The target was a fibronectin type-III domain-containing protein from Sphingobacterium: MPTPLSNCQVSINNDVIDLIWDADDQYSDNVYKINLVLLDPFNESHLRTSIASVSEGSCSVQFDWLKRKTTDFHVYVGIWDTLDGGFSNSIYCGVI

The starting binder was a nanobody, numbered here sequentially along its chain: QVQLQESGGGLVQAGGSLRLSCAASGYTFSKNGSGWYRQAPGKEREFVAAINKKGRTLYADSVKGRFTISRDNAKNTVYLQMNSLKPEDTAVYYCAAGDQEYGNYWYWGQGTQVTVSS

Modelled complex:
């Protein structure tokens, strides 16, 4: 298994999700991207791909519908290798 | 073996400031992430601030603009500068560190009490 992300934390301000993470130096190339999954308690998922390069260590993502959410969402992120098509296991960052 | 030691807590009047410190042994903050959590009596521990190895920071909405997390790599120490303190900031503050397989911290300090009086 490729080394997963580590030390992921998430926060929300209005309709913006802010994320930070650490990654192994092997993911320094810009071909490695972050994918984001939000899960609600009804097991519906909301996916965003390529929201940042892994090497950036942080990003902000806006979701218009977050102003209307009525439940907590669990946040997961994973690494996508855009050259080889491989994905890491997602890691849990927290709840918003 | 990782050891985290918090310091800098105390009693302060509302509107005042405190700086918390977390010194580590067996863990290198410049190569790994760290953060601060707090727990008030009768409440669950809540996230306050985090800093990753690249120096990116993240804050709970309730403390944005008032608290600043920082790191001194030469001293292997993480700080939480707390300004404009409010009574609702009263809690035990915990330093957290670790590279958990799935993104959570494994190591916690003993905690330091912060009490904000009116």

The site spanned the target's strand segments S6–N13, D18–D22 and I91–C93, their adjoining loops, and a helical turn at S55 and E56. The binder's CDR2 made most of the starting contacts, while its framework residues Y37 and F47 met target Q9. All structures and binding outcomes here were predicted from models, not measured. Each mutant was built on the best design so far, called the parent.

## Mutant 1: L58I+Q100K

Binder L58, in CDR2, lay across target Q9, V10, S11, D18 and I20, while Q100, in CDR3, only grazed target S6. The L58I+Q100K variant looked like a better binder than the parent in the model, and became the new parent.

I58 traded target S11 for L19, and K100 made no lasting contact. Elsewhere, binder N52 reached target I20, and binder D61 hydrogen-bonded to target N13. Isoleucine's branching may have suited the strand surface, but neither replacement was tested alone.

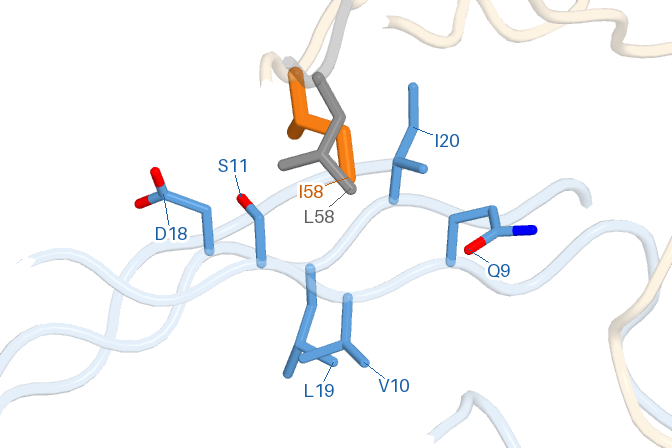
L58I beside target Q9, V10, S11, D18, L19 and I20, with the old side chain gray, the new one orange and the target blue. Throughout, dashed lines are the polar contacts of just the one model drawn; the description keeps to bonds found in a majority of the models.

## Mutant 2: I58V+G103M

Binder I58 rested on target Q9, V10 and D18–I20, and G103, in CDR3, formed a backbone hydrogen bond with target Y92. Relative to the parent, I58V+G103M made the nanobody a far poorer predicted binder.

No reliable pose emerged. Valine may have covered too little surface, or methionine may have crowded the backbone pairing.

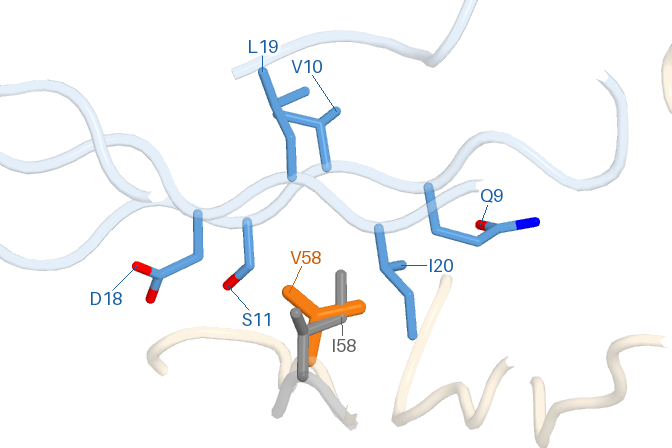
I58V with target Q9–S11 and D18–I20.

## Mutant 3: I51M+G103E

Binder I51, in CDR2, only brushed target I20, and G103 paired with the backbone of target Y92. With I51M+G103E, modelled binding dropped sharply.

Again the complex could not be placed with confidence. Both mutants that gave G103 a side chain had suffered, suggesting a need for glycine's compactness or flexibility, although each carried a second replacement.

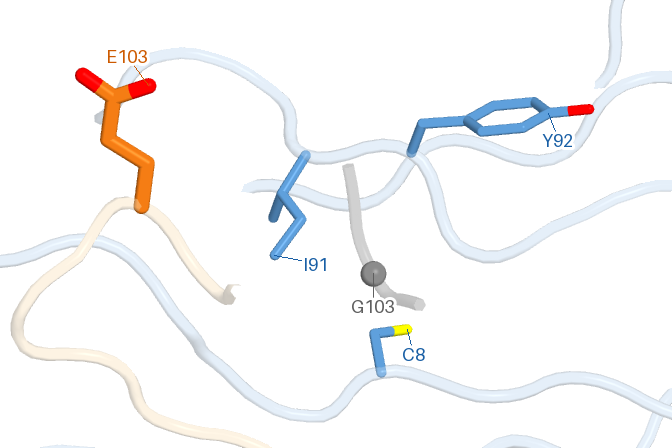
G103E laid onto the parent's pose, with target C8, I91 and Y92.

## Mutant 4: Y102W

Binder Y102, in CDR3, packed against target Y92. The predicted verdict on Y102W was strongly detrimental.

The model found no dependable pose. Tryptophan kept the aromatic character, but its larger double ring may not have fitted beside the target's tyrosine.

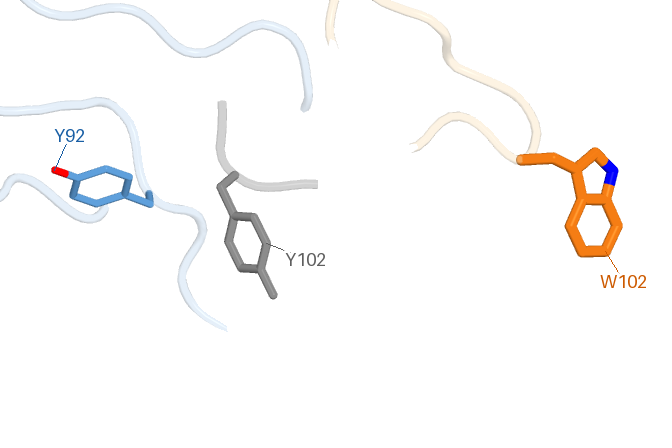
Y102W laid onto the parent's pose, beside target Y92.

## Mutant 5: G33M

Binder G33, in CDR1, offered only a backbone hydrogen bond to target D22. As a variant of the parent, G33M was predicted to be a much stronger binder, and it was carried forward.

M33 kept that bond and packed against target N7, C8, I20 and W21. Its flexible, nonpolar side chain probably filled space that glycine had left empty. Binder N104 also gained a backbone bond to target S6, and binder K54 and I58 reached target S55 and S11, respectively, while binder A50 lost target Q9.

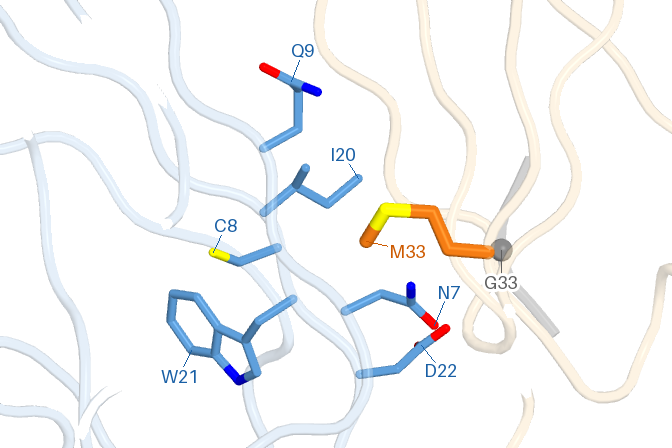
G33M with target N7–Q9 and I20–D22.

## Mutant 6: M33I+N104H

Binder M33 bridged target N7, C8, I20 and W21. N104, in CDR3, packed on target N7, C8 and I91 and bonded to the backbones of S6, C8 and Y92. M33I+N104H looked like a far worse binder than the parent in the model.

I33 no longer reached target C8 or W21, and H104 had no stable contact. Isoleucine may have been too short and histidine too bulky, but their effects could not be separated.

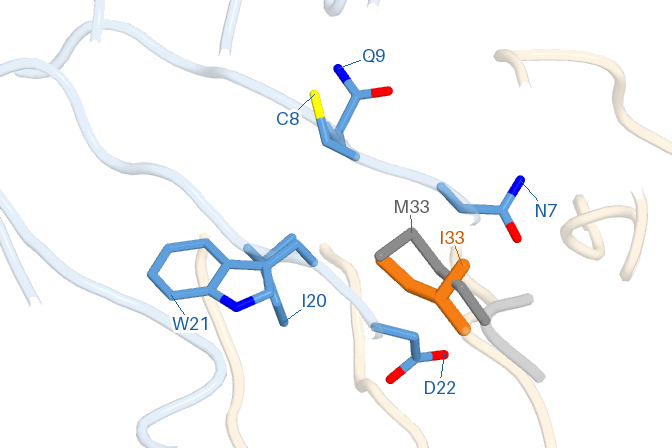
M33I with target N7–Q9 and I20–D22.

## Mutant 7: N52K

Binder N52, in CDR2, touched target I20 and hydrogen-bonded to the backbones of W21 and G57. Relative to the parent, N52K made the nanobody a much poorer predicted binder.

No convincing pose remained. Asparagine's short amide can both donate and accept hydrogen bonds, and a long, charged lysine probably could not reproduce that arrangement.

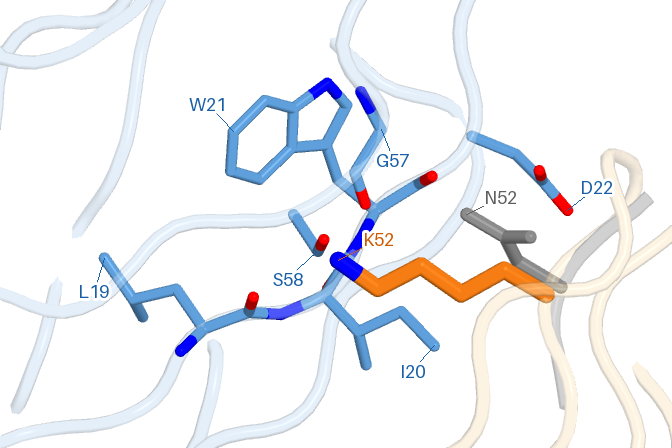
N52K laid onto the parent's pose, with target L19–D22, G57 and S58.

## Mutant 8: R56I+Y105T

Binder R56, in CDR2, packed on target I20 and S58 and bonded to the backbone of E56. Y105, in CDR3, used its own backbone to bond to target N7. With R56I+Y105T, modelled binding rose, and this mutant became the parent.

I56 gave up the hydrogen bond but packed on target I20, G57 and S58, while T105 kept the backbone bond. Binder W106 reached target N7, binder A50 regained Q9, and binder K54 shifted from target S55 to E56. A compact nonpolar group beside target I20 may have helped, though T105 could share the credit.

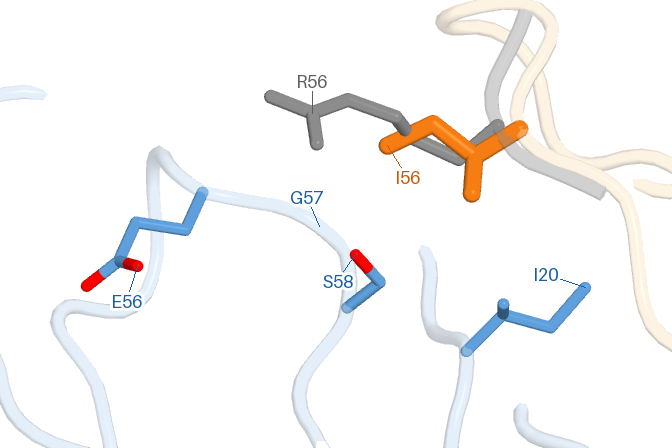
R56I with target I20 and E56–S58.

## Mutant 9: N104G

Binder N104 hydrogen-bonded to target S6, N7, C8 and Y92 and packed against N7, C8 and I91. The predicted verdict on N104G was inconsequential, so the parent stayed.

G104 merely skimmed target S6, N7, I91 and Y92. The contacts did not explain why losing so much cost so little. This also cautioned against blaming mutant 6 on the lost asparagine contacts alone.

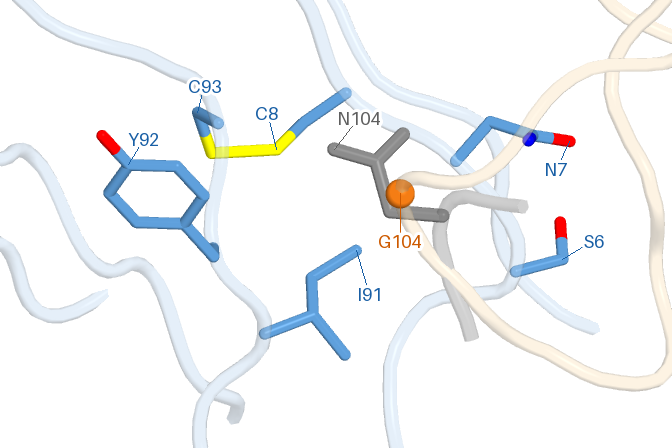
N104G with target S6–C8 and I91–C93.

## Mutant 10: I56H+G103W

Binder I56 packed on target I20, G57 and S58, while G103 by now only brushed target L5, S6 and I91. As a variant of the parent, I56H+G103W was a weaker binder by prediction.

H56 hydrogen-bonded to target E56 and S58 but left I20. W103 packed on target P4, S6 and I91, while binder N104 lost its bonds to target N7 and C8. The new contacts apparently did not repay the disturbance, whichever replacement was responsible.

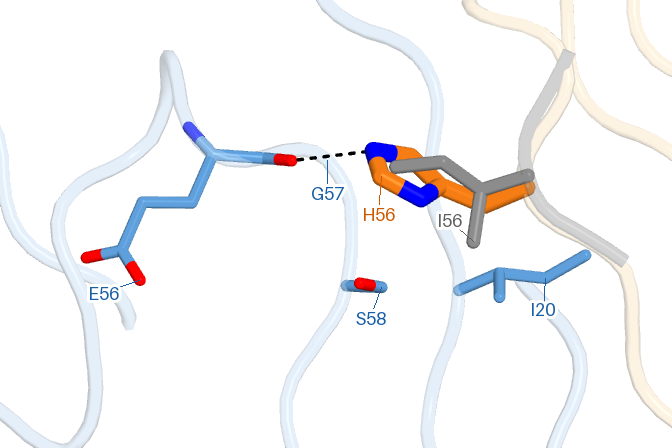
I56H with target I20 and E56–S58.

## Mutant 11: E101S+N104G

Binder E101, in CDR3, had no persistent target contact, whereas N104 engaged target S6–C8, I91 and Y92. E101S+N104G looked like neither a better nor a worse binder in the model, and the parent was kept.

S101 also stayed clear of the target, and G104 again made only glancing contact. Since N104G alone had been neutral, the charge at position 101 seemed to matter little.

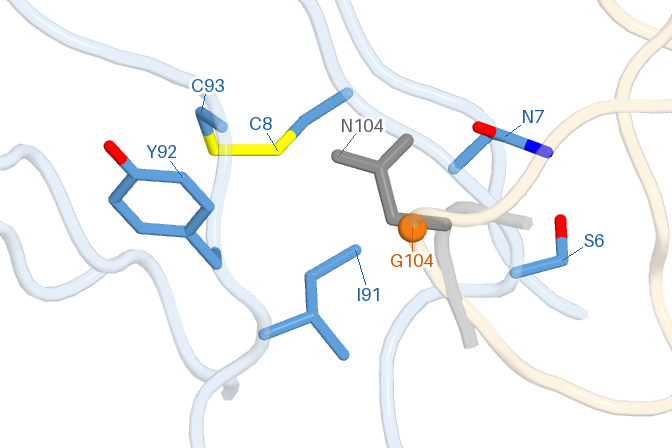
N104G with target S6–C8 and I91–C93.

## Mutant 12: I51Y+Y59W

Binder I51 grazed target I20, and Y59, also in CDR2, bonded through its backbone to target S11. Relative to the parent, I51Y+Y59W made the nanobody a far poorer predicted binder.

Both contacts survived, and binder N52 and K54 even gained packing, so the interface did not account for the drop. The larger rings may have strained the nanobody's own fold.

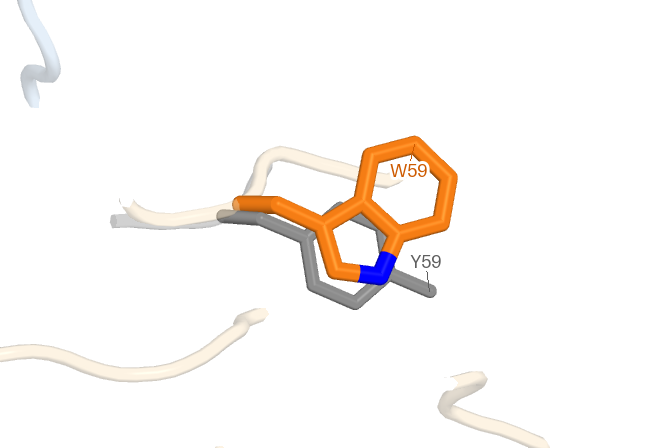
Y59W, with no target residue close enough to be drawn.

## Mutant 13: I51L

Binder I51, with its light touch on target I20, was now replaced alone. With I51L, modelled binding held steady, and the parent remained.

L51 touched target I20 just as lightly. An aliphatic side chain of the same size was apparently interchangeable here.

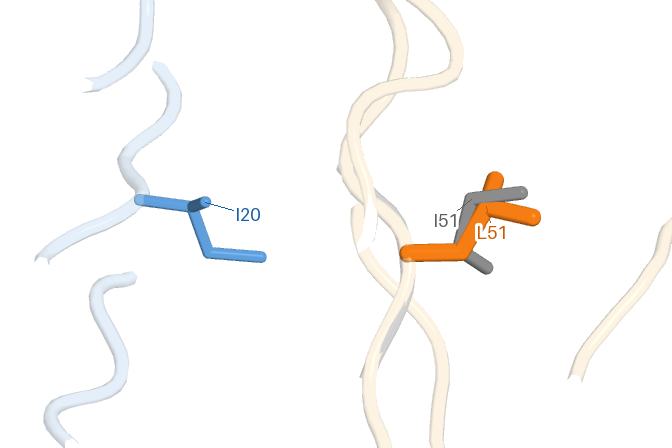
I51L beside target I20.

## Mutant 14: N52L+Y59H

Binder N52 bonded to the backbones of target W21 and G57, and Y59 bonded to target S11. The predicted verdict on N52L+Y59H was strongly detrimental.

No trustworthy pose was found. Leucine resembles asparagine in size but its side chain cannot hydrogen-bond. Together with N52K, this suggested that the amide mattered, although Y59H may have contributed.

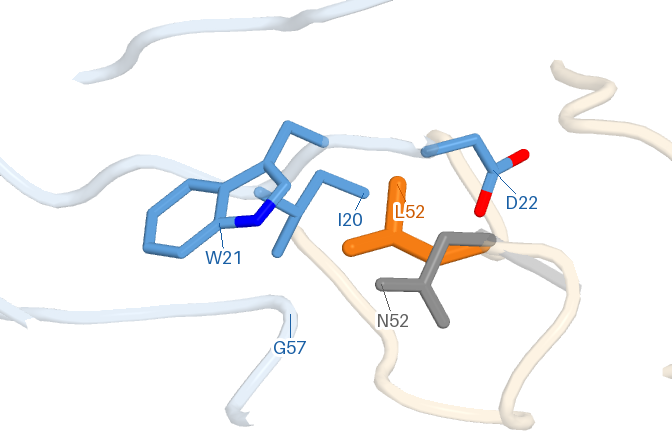
N52L laid onto the parent's pose, with target I20–D22 and G57.

## Mutant 15: K54Q

Binder K54, in CDR2, lay against target E56. As a variant of the parent, K54Q was predicted to be an equally effective binder, and it was not adopted.

Q54 instead bonded to the backbone of target S55, and binder W106 lost target N7. The positive charge seemed dispensable despite the neighboring glutamate.

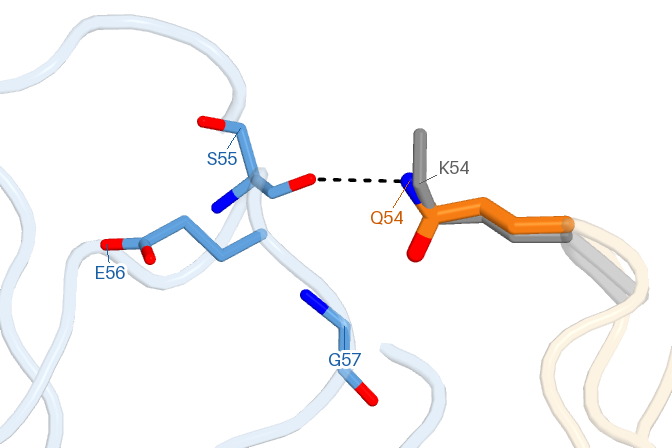
K54Q with target S55–G57.

## Mutant 16: A50R

Binder A50, in CDR2, packed on target Q9. The A50R variant looked like a far worse binder than the parent in the model.

Its pose could not be settled. Binder Y37 and F47 also gathered around target Q9, probably leaving little room for a large, charged arginine.

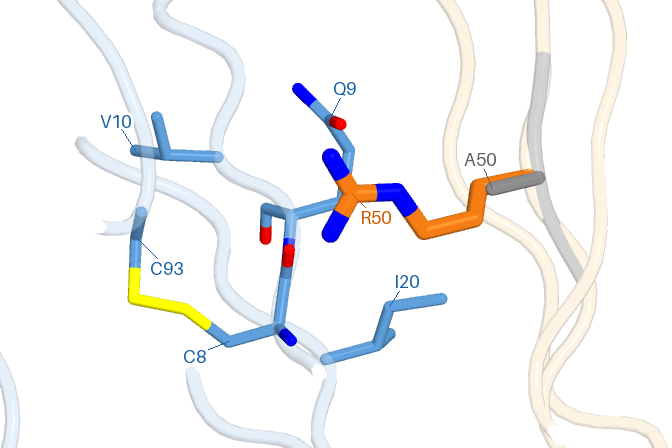
A50R laid onto the parent's pose, with target C8–V10, I20 and C93.

## Mutant 17: G98P+D99A

In the binder's CDR3, G98 brushed target N7, and D99 brushed S6 and N7. Relative to the parent, G98P+D99A made the nanobody a poorer predicted binder.

P98 packed on target N7, and A99 made no lasting contact. Binder N104 lost its hydrogen bond to target N7 and its packing on C8, and binder M33 stopped packing on target D22. Proline's rigidity or the missing aspartate may have reshaped the loop.

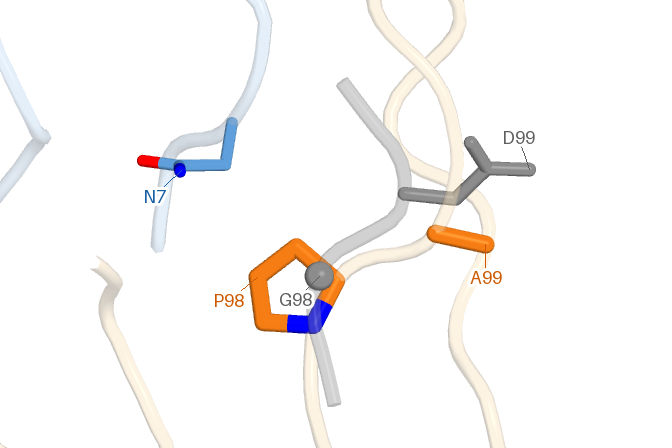
G98P+D99A beside target N7.

## Mutant 18: I56L+G98L

Binder I56 covered target I20, G57 and S58, and G98 lightly touched target N7. With I56L+G98L, modelled binding dropped.

L56 retained only target G57. L98 packed on target N7, but binder M33 lost its hold on target D22, and binder K53 lost its bond to target A23. Leucine's shape may have fitted position 56 poorly, or bulk at 98 may have displaced M33, as mutant 17 also hinted.

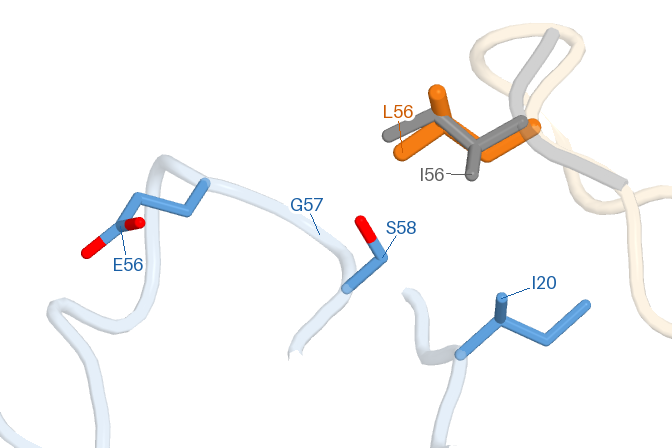
I56L with target I20 and E56–S58.

## What the predictions favor

The best design was mutant 8, which carried G33M+R56I+L58I+Q100K+Y105T and was predicted to bind far better than the start, with a confidently modelled interface: QVQLQESGGGLVQAGGSLRLSCAASGYTFSKNMSGWYRQAPGKEREFVAAINKKGITIYADSVKGRFTISRDNAKNTVYLQMNSLKPEDTAVYYCAAGDKEYGNTWYWGQGTQVTVSS

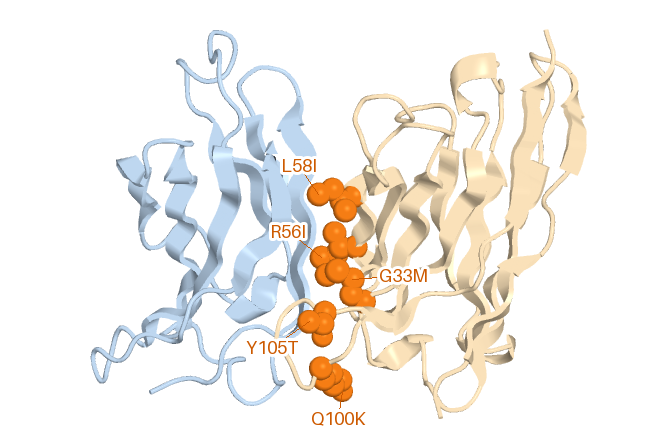
The final complex, with the target pale blue, the binder pale orange and the side chains that differ from the start as orange spheres.

The predictions favor nonpolar packing around target I20. The clearest gain came from methionine at binder position 33, reaching across to target C8 and W21. Isoleucines at binder 56 and 58 complete the patch, though each arrived with another replacement.

Around that patch, the models favor asparagine at binder 52 for the backbones of target W21 and G57, a small residue at binder 50 against target Q9, and tyrosine over tryptophan at binder 102. The salt bridges from binder K53 to target D25 and binder K64 to target D18 were present in both the starting and final designs but went untested, as did binder Y37 and F47.

On the binder, leucine at 51, glutamine at 54, serine at 101 and glycine at 104 appear tolerated. The predictions argue against long, charged side chains at 50 and 52 and, less certainly because the replacements came in pairs, against enlarging both 51 and 59 or replacing the glycines at 98 and 103.